The target is a tyrosine-specific protein phosphatase domain-containing protein from Eubacteriales: MPPIFASCRNTRPLLPDSWRFVRSDVPTAVSEEERRWMLERGLRTVVDLRQPQERRQKPCPLEEDARFVYRCMPVTGGSAVPACPQEVPLSYLRMADAQMERILDTIWNAEGGVLFFCSAGKDRTGVVSALLLRRAGRSREEILRDYMQSAENLREMLEAYARRTGADIRVITPQPEYMETFLDAAAGFPV

The starting binder is a nanobody: QVQLVESGGGLVQPGGSLRLSCAASGREEYGNMMNWVRQPPGKGLEWVSGIFRYVNYSVYADSVEGRFTIIRDNDKKMVYLQMTSLKTEDTAVYYCAKDNDPSFGSVEGLLSEGQGTQVTVSS

Predicted structure:
């Protein structure tokens, strides 16, 4: 399947045959043809999960397009790379707060479809996606399958990032146990 | 801005128990994770335990796991550290600290703003 946005590597719908929830990495360029494609499918709400500084450094052009409702709703935490693999699920648990409830409610209750993203679309977006899928009654296996797609979609980018920065590839690559640990520990978090 | 006030320290014998309290104030909330750190005599800070606000999940340093229990009361804006089976090695000034997105098991990025409370474990 060709990429939905030429500027992205990690864009996909959460639910089969539905554009209600579309997760992504940050679209840094969105053509008029791509914007029309979104509008034709009712994908009019955009939720940016990044901190304000990240938005300033890497703007999404949809913010300036009045045909879309653009919501800046930063996820708590998630901007620092954890020190080791065991800390990845703990970094996800930091995201599970009142702001996350507001994000989930905003996406769930939006008219039409929602595009939501962070920078790479794997961690903050992955936690939002997992919790939306849980609210939709999807199985743990389905949630894990969706989470792990980011590992494949971002493989080349993550390898390059690790080479450039010295980051631990195991930490920055989605692993099933990260999401499994998060889902177990956050079982009581309201969705 | 959050203010944190520790209390409940004291002198106890090895094997004894204490309960430390951390009162948080301020409109910004004390964050989604609160921590206890300690400073043993003549040593640097070491992380002891942390607890999340919105999930019932706590983490502990290996040296205290099984002996200490961290408890959070969001309604009262209180965090407690229930310490049991105390050892002389637990002697330290204990601080509560809000999480500024640090690595777990590390004091880097934790903000300790209180005076702390002294725990002395001695025969």
């Amino acid at each position: 399947m060709p990429p939905i946005f030429a500027s992205c590597r990690n864009t996909r719908p959460l639910l089969p045959d539905s554009w209600r929830f579309v997760r992504s990495d940050v679209p840094t360029a969105v053509s008029e043809e791509e914007r029309r494609w979104m509008l034709e499918r009712g994908l009019r709400t955009v939720v940016d999960l990044r901190q304000p500084q990240e938005r300033r450094q890497k703007p999404c052009p949809l913010e300036e397009d009045a045909r879309f409702v653009y919501r800046c709703m930063p996820v708590t935490g998630g901007s620092a790379v954890p020190a080791c693999p065991q800390e990845v699920p703990l970094s996800y648990l930091r995201m599970a707060d009142a702001q996350m409830e507001r994000i989930l409610d905003t996406i769930w209750n939006a008219e039409g479809g929602v595009l939501f993203f962070c920078s790479a679309g794997k961690d903050r977006t992955g936690v939002v996606s997992a919790l939306l899928l849980r609210r939709a009654g999807r199985s743990r296996e389905e949630i894990l399958r969706d989470y792990m797609q980011s590992a494949e979609n971002l493989r080349e980018m993550l390898e390059a990032y690790a080479r450039r920065t010295g980051a631990d590839i195991r930490v920055i690559t989605p692993q099933p146990e990260y999401m499994e640990t998060f889902l177990d520990a956050a079982a009581g978090f309201p969705v | 801005q959050v203010q944190l006030v520790e209390s409940g320290g004291g002198l106890v014998q090895p094997g004894g128990s204490l309960r430390l309290s951390c009162a948080a104030s301020g409109r910004e909330e004390y964050g989604n994770m609160m921590n206890w750190v300690r400073q043993p005599p003549g040593k640097g800070l070491e992380w002891v335990s942390g607890i999340f606000r919105y999930v019932n999940y706590s983490v502990y340093a290996d040296s205290v796991e099984g002996r200490f229990t961290i408890i959070r009361d969001n309604d009262k804006k209180m965090v407690y550290l229930q310490m049991t089976s105390l050892k002389t090695e637990d002697t330290a000034v204990y601080y509560c600290a809000k999480d500024n997105d640090p690595s777990f098991g590390s004091v880097e990025g934790l903000l300790s703003e209180g005076q702390g409370t002294q725990v002395t474990v001695s025969s």

Numbering runs sequentially along each chain, without an antibody scheme. The site is largely helical. Target Leu90, Leu93, Ala185, Ala186 and Phe189 form a hydrophobic patch, covered by binder Phe52, Tyr54, Val55, Tyr57 and Val59. Beside it, target Arg94 forms salt bridges with binder Asp99 and Asp101 and lies against binder Phe104.

All structures and outcomes here are computed predictions, not measurements. Each design modifies the best design so far, and its changes are kept only if it scores above that design.

## Design 1: positions 52 and 104

Changing Phe52 to Met and Phe104 to Tyr scores far below the start. Both original rings lie against target Arg94, with Phe52 also touching target Leu93, and Phe104 target Glu87 and Leu90. The variant has no reliable predicted placement, so its contacts are unknown.

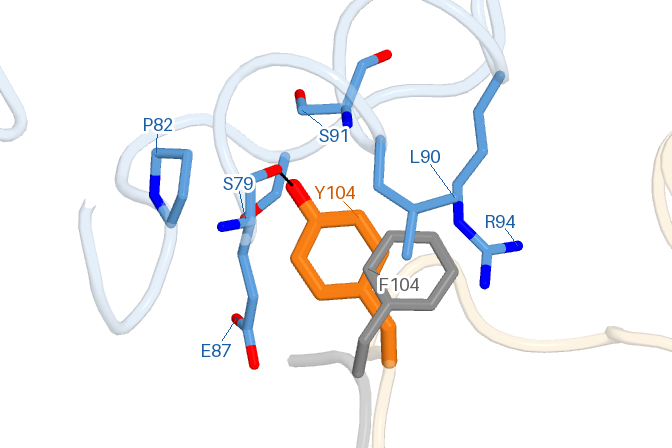
Phe104 to Tyr near target Glu87, Leu90 and Arg94, with the old side chain gray, the new one orange and target residues blue. These views use one predicted model apiece and draw its polar contacts as dashes; the text goes by what most predictions agree on, which may be fewer bonds.

## Design 2: positions 52 and 103

Phe52 to Arg with Ser103 to Asp also scores far below the start. Its placement is uncertain, but charge is a plausible problem: arginine replaces a ring resting on target Leu93, and aspartate replaces a serine grazing the acidic target Glu87.

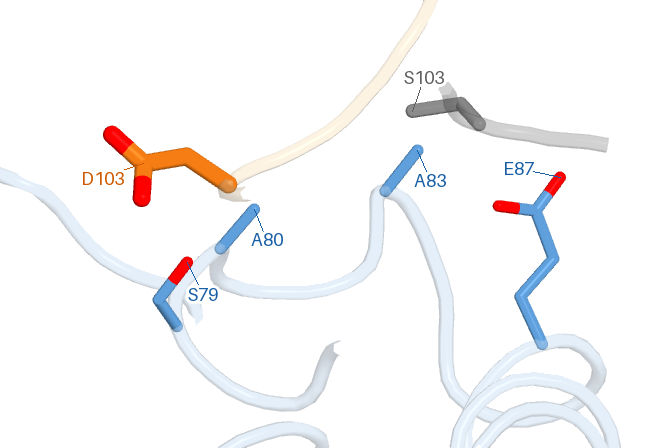
Ser103 to Asp, overlaid on the earlier pose, near target Ala83 and Glu87.

## Design 3: positions 32 and 101

With Asn32 to Lys and Asp101 to Glu, the design scores far below the start. Asn32 originally hydrogen-bonds to the backbone of target Arg94, while Asp101 pairs with its charge. Lysine might repel that arginine, though no dependable pose emerges to check this.

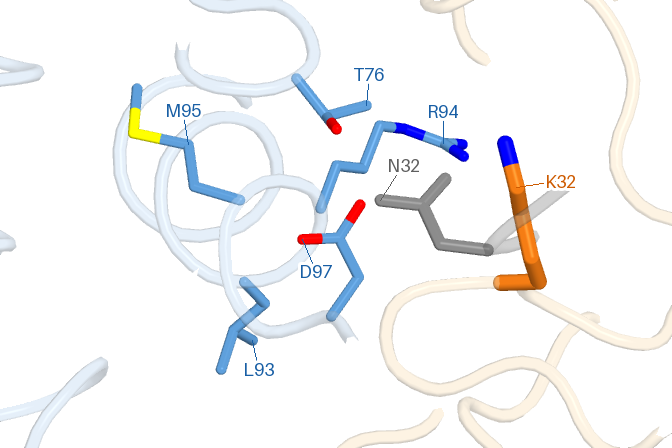
Asn32 to Lys near target Arg94 and Asp97.

## Design 4: positions 52 and 57

Phe52 to Thr plus Tyr57 to Arg scores far below the start. Both original rings cover target Leu93, and Tyr57 also reaches target Leu90 and Ala185. The new contacts are uncertain, but a small polar residue and a charged one probably cover this patch poorly.

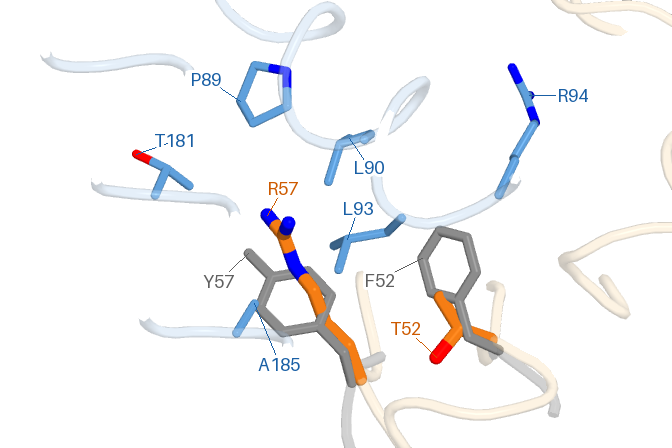
Phe52 to Thr and Tyr57 to Arg, overlaid on the earlier pose, near target Leu90, Leu93 and Ala185.

## Design 5: positions 30 and 102

Changing Tyr30 to Ser and Pro102 to Lys scores above the start, and both changes are kept. Position 30 has no stable target contact either way, and Lys102 retains proline's backbone hydrogen bond to target Arg94. Nearby, binder Asn32 gains a hydrogen bond to the backbone of target Ala96, and Asp101 now meets target Gly77. The benefit may therefore come from loop rearrangement.

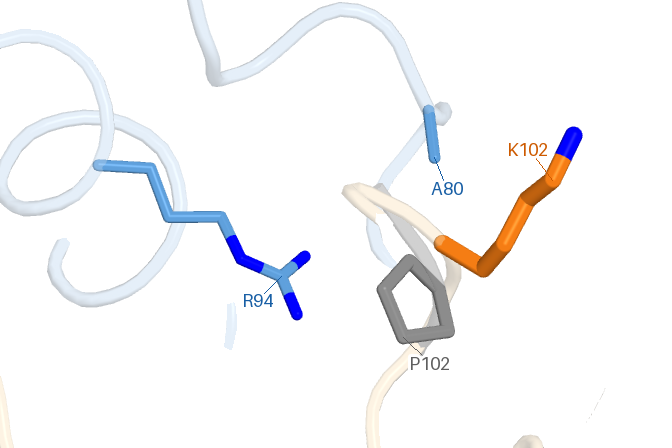
Pro102 to Lys near target Ala80 and Arg94.

## Design 6: positions 55 and 101

Val55 to Leu with Asp101 to Gly scores below the best design so far, design 5. Leucine keeps valine's hydrophobic contacts and adds target Ala96. Glycine gives up aspartate's hydrogen bonds to target Gly78 and Ser79 and only grazes target Arg94. Neither change can be blamed alone.

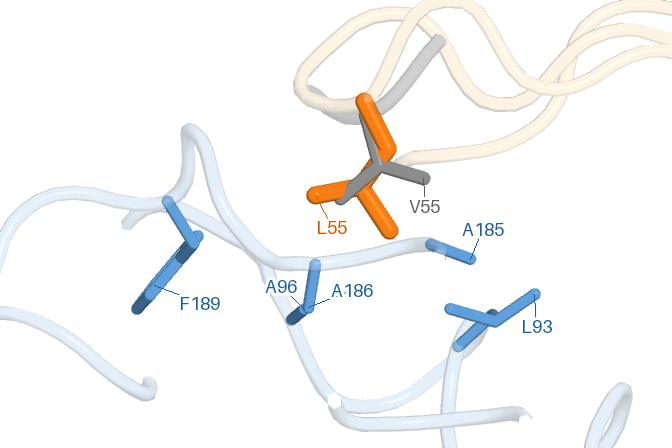
Val55 to Leu near target Leu93, Ala96 and Phe189.

## Design 7: positions 101 and 105

Asp101 to Gly with Gly105 to Met scores above design 5, becoming the best design so far. This time the Gly101 backbone hydrogen-bonds to target Arg94. Met105 reaches target Gln86 and Leu90, where glycine had no lasting contact. That extra packing may help, and the contrast with design 6 shows why one paired result cannot settle a change's value.

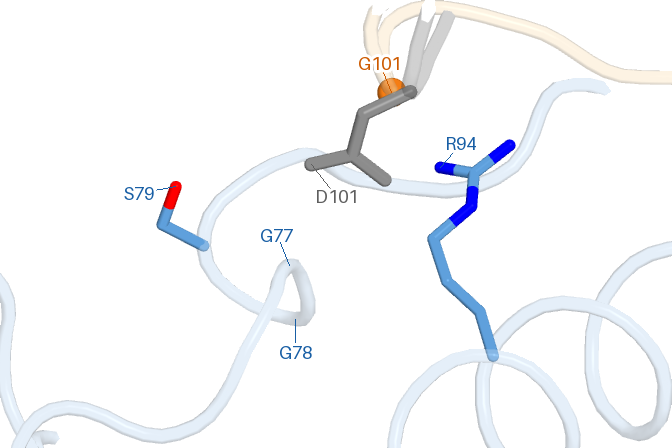
Asp101 to Gly near target Gly78, Ser79 and Arg94.

## Design 8: positions 54 and 55

Together, Tyr54 to Arg and Val55 to Ala score far below design 7. Arginine trades tyrosine's packing against target Asp97 and Phe189 for a salt bridge with target Glu101. Alanine touches target Ala185 in place of Leu93 and Ala186. The new charge pair apparently cannot repay the lost packing.

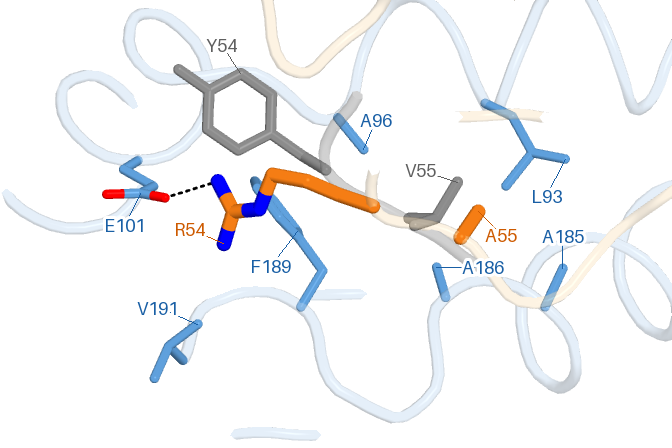
Tyr54 to Arg and Val55 to Ala near target Leu93, Glu101 and Phe189.

## Design 9: positions 53 and 55

Arg53 to Trp with Val55 to Leu scores about level with design 7, which stays the best design so far. Neither residue at 53 holds a target contact. Leu55 adds target Ala96 and Phe189, but binder Tyr57 and Val59 leave target Leu90, so gains and losses may cancel.

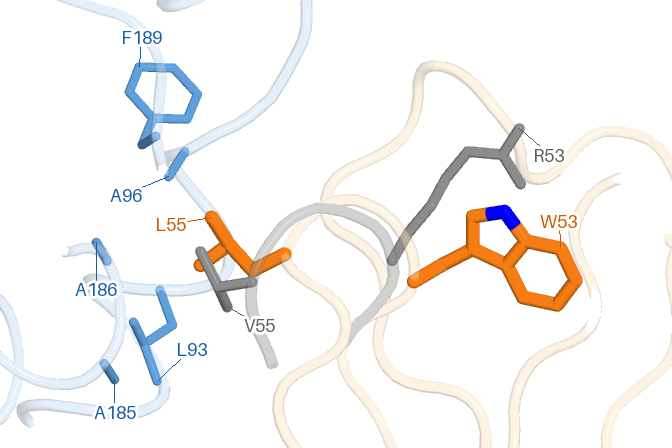
Arg53 to Trp and Val55 to Leu, with target Leu93, Ala96 and Phe189.

## Design 10: positions 55 and 56

Changing Val55 to Phe and Asn56 to Ile scores far below design 7. Phe55 adds contacts with target Ala96 and Ala185, and position 56 goes from grazing the latter to a backbone hydrogen bond with it. However, binder Gly31 and Tyr54 lose target Asp97, suggesting that the added bulk displaces neighbouring residues.

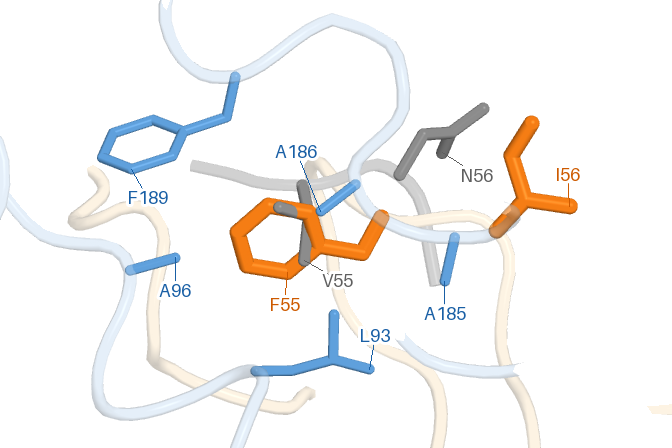
Val55 to Phe and Asn56 to Ile near target Leu93, Ala96 and Ala185.

## Design 11: positions 32 and 55

With Asn32 to Val and Val55 to Ala, the design scores far below design 7. Position 32 goes from brushing target Thr76 and Arg94 to no stable contact. As in design 8, Ala55 loses target Leu93 and Ala186, so alanine is probably too short here.

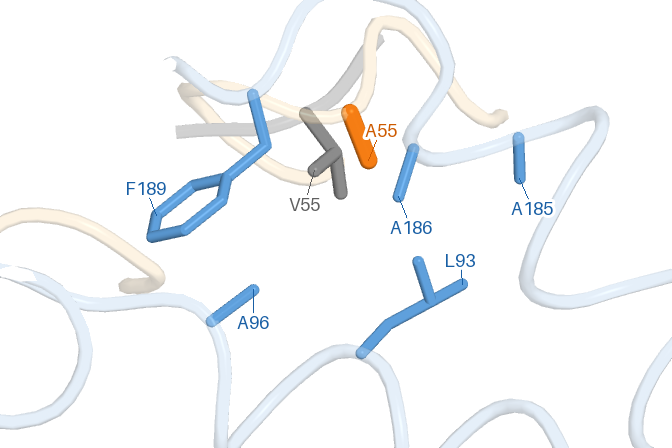
Val55 to Ala near target Leu93, Ala185 and Ala186.

## Design 12: positions 31 and 32

Gly31 to Trp plus Asn32 to Val scores above design 7, and both changes carry forward. Trp31 loses glycine's backbone hydrogen bond to target Asp97 and finds no steady partner. Val32, however, now rests against target Arg94 and Asp97, and binder Val55 regains target Phe189. Tryptophan may help position the loop, though the contacts do not establish its role.

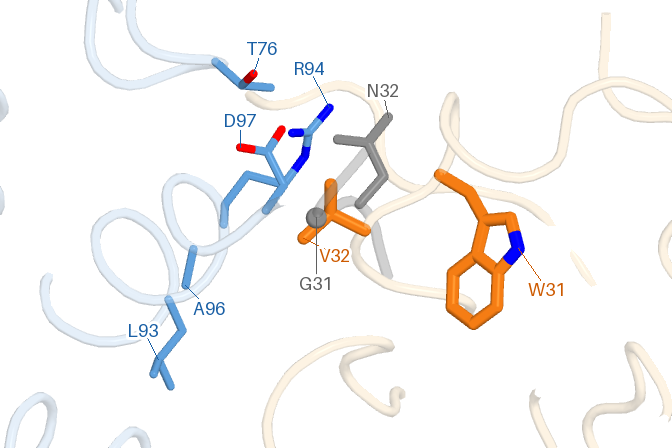
Gly31 to Trp and Asn32 to Val, with target Arg94 and Asp97.

## Design 13: positions 101 and 105

Gly101 to Val with Met105 to Glu scores far below the best design so far, now design 12. Position 101 only skims the target either way. Glu105 loses methionine's packing against target Leu90 and its backbone hydrogen bond to target Glu87, perhaps because the two acids repel.

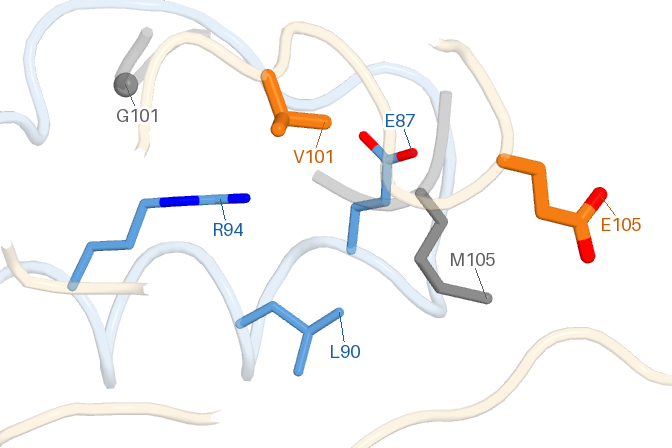
Gly101 to Val and Met105 to Glu, with target Glu87, Leu90 and Arg94.

## Design 14: positions 54 and 101

Changing Tyr54 to Phe and Gly101 to Leu scores below design 12. Phe54 keeps target Asp97 and Phe189 but loses Ala96. Leu101 gains packing against target Thr76 and Arg94, while binder Asp99 loses its own packing against that arginine. Either the missing hydroxyl or crowding by leucine could be responsible.

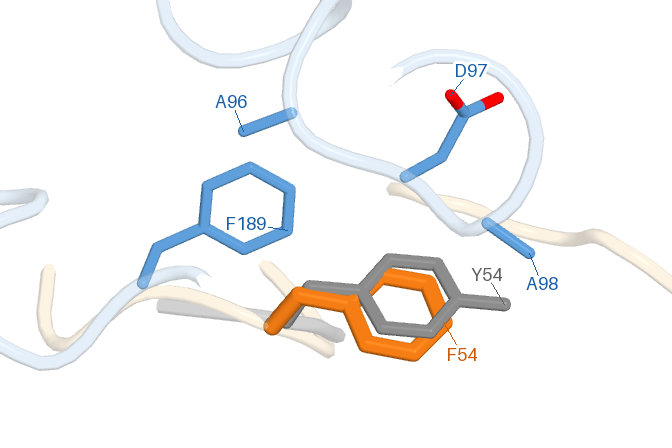
Tyr54 to Phe near target Ala96, Asp97 and Phe189.

## Design 15: positions 52 and 99

Together, Phe52 to Ile and Asp99 to Glu score far below design 12. Phe52 spans target Leu90, Leu93 and Arg94, and Asp99 forms a salt bridge with that arginine. The variant cannot be placed reliably. Since hydrophobicity and charge are preserved, shape probably matters too.

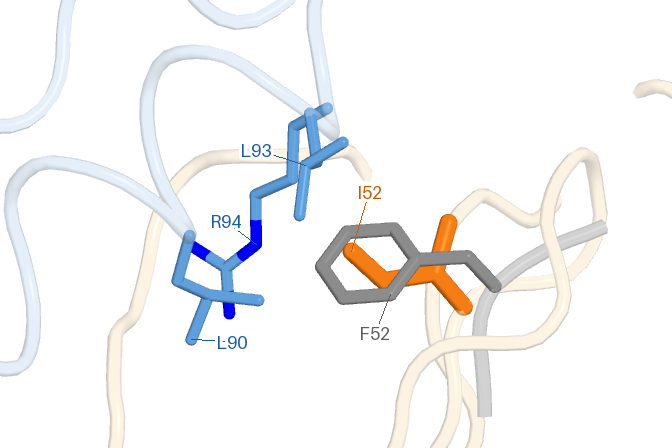
Phe52 to Ile near target Leu90, Leu93 and Arg94.

## Design 16: positions 99 and 104

Asp99 to Glu with Phe104 to Asp scores far below design 12. Glu99 keeps the salt bridge to target Arg94, and Asp104 adds another. Yet phenylalanine's contacts with target Glu87, Leu90 and Ser91 disappear, again suggesting that a charge pair cannot replace broad packing.

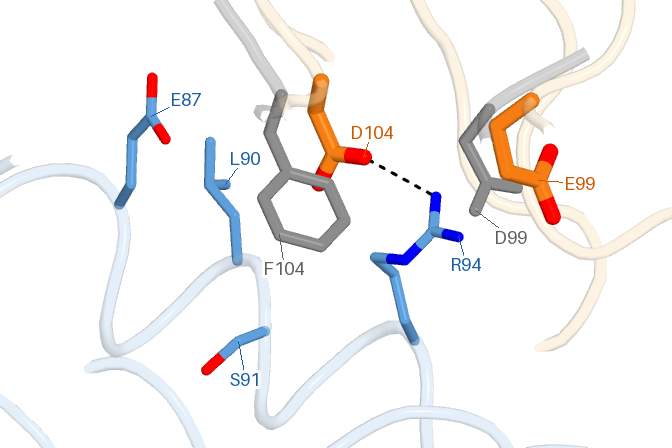
Asp99 to Glu and Phe104 to Asp near target Glu87, Leu90 and Arg94.

## What the predictions favor

Design 12 is the best overall, scoring far above the start with a confidently predicted interface. It carries Tyr30 to Ser, Gly31 to Trp, Asn32 to Val, Asp101 to Gly, Pro102 to Lys and Gly105 to Met.

Its sequence is: QVQLVESGGGLVQPGGSLRLSCAASGREESWVMMNWVRQPPGKGLEWVSGIFRYVNYSVYADSVEGRFTIIRDNDKKMVYLQMTSLKTEDTAVYYCAKDNGKSFMSVEGLLSEGQGTQVTVSS

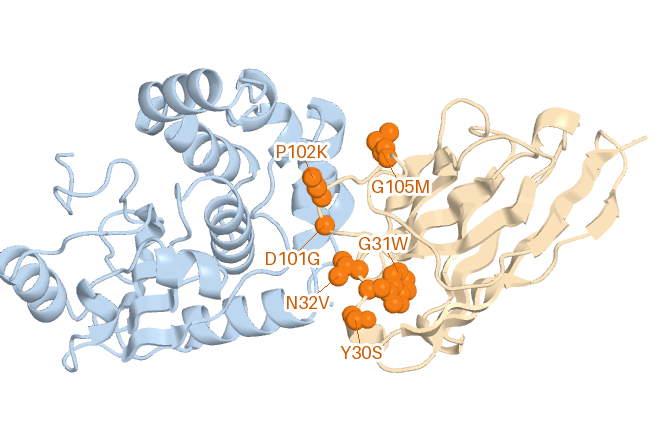
The final complex, with the target pale blue, the binder pale orange and side chains that differ from the start as orange spheres.

The predictions favor a binder that covers target Leu90, Leu93 and Phe189 while surrounding target Arg94. On the binder, that means aromatic rings at 52, 54, 57 and 104, a medium-sized aliphatic residue at 55, and nonpolar support from Val32, Val59 and Met105. Asp99 supplies the salt bridge, and glycine at 101 appears to suit the final loop better than bulkier residues.

Because the changes come in pairs, these preferences remain inferences. The predictions argue against replacing Phe52, putting alanine or phenylalanine at 55, and exchanging the packing residues at 54, 57, 104 or 105 for charged ones, even when a new salt bridge forms.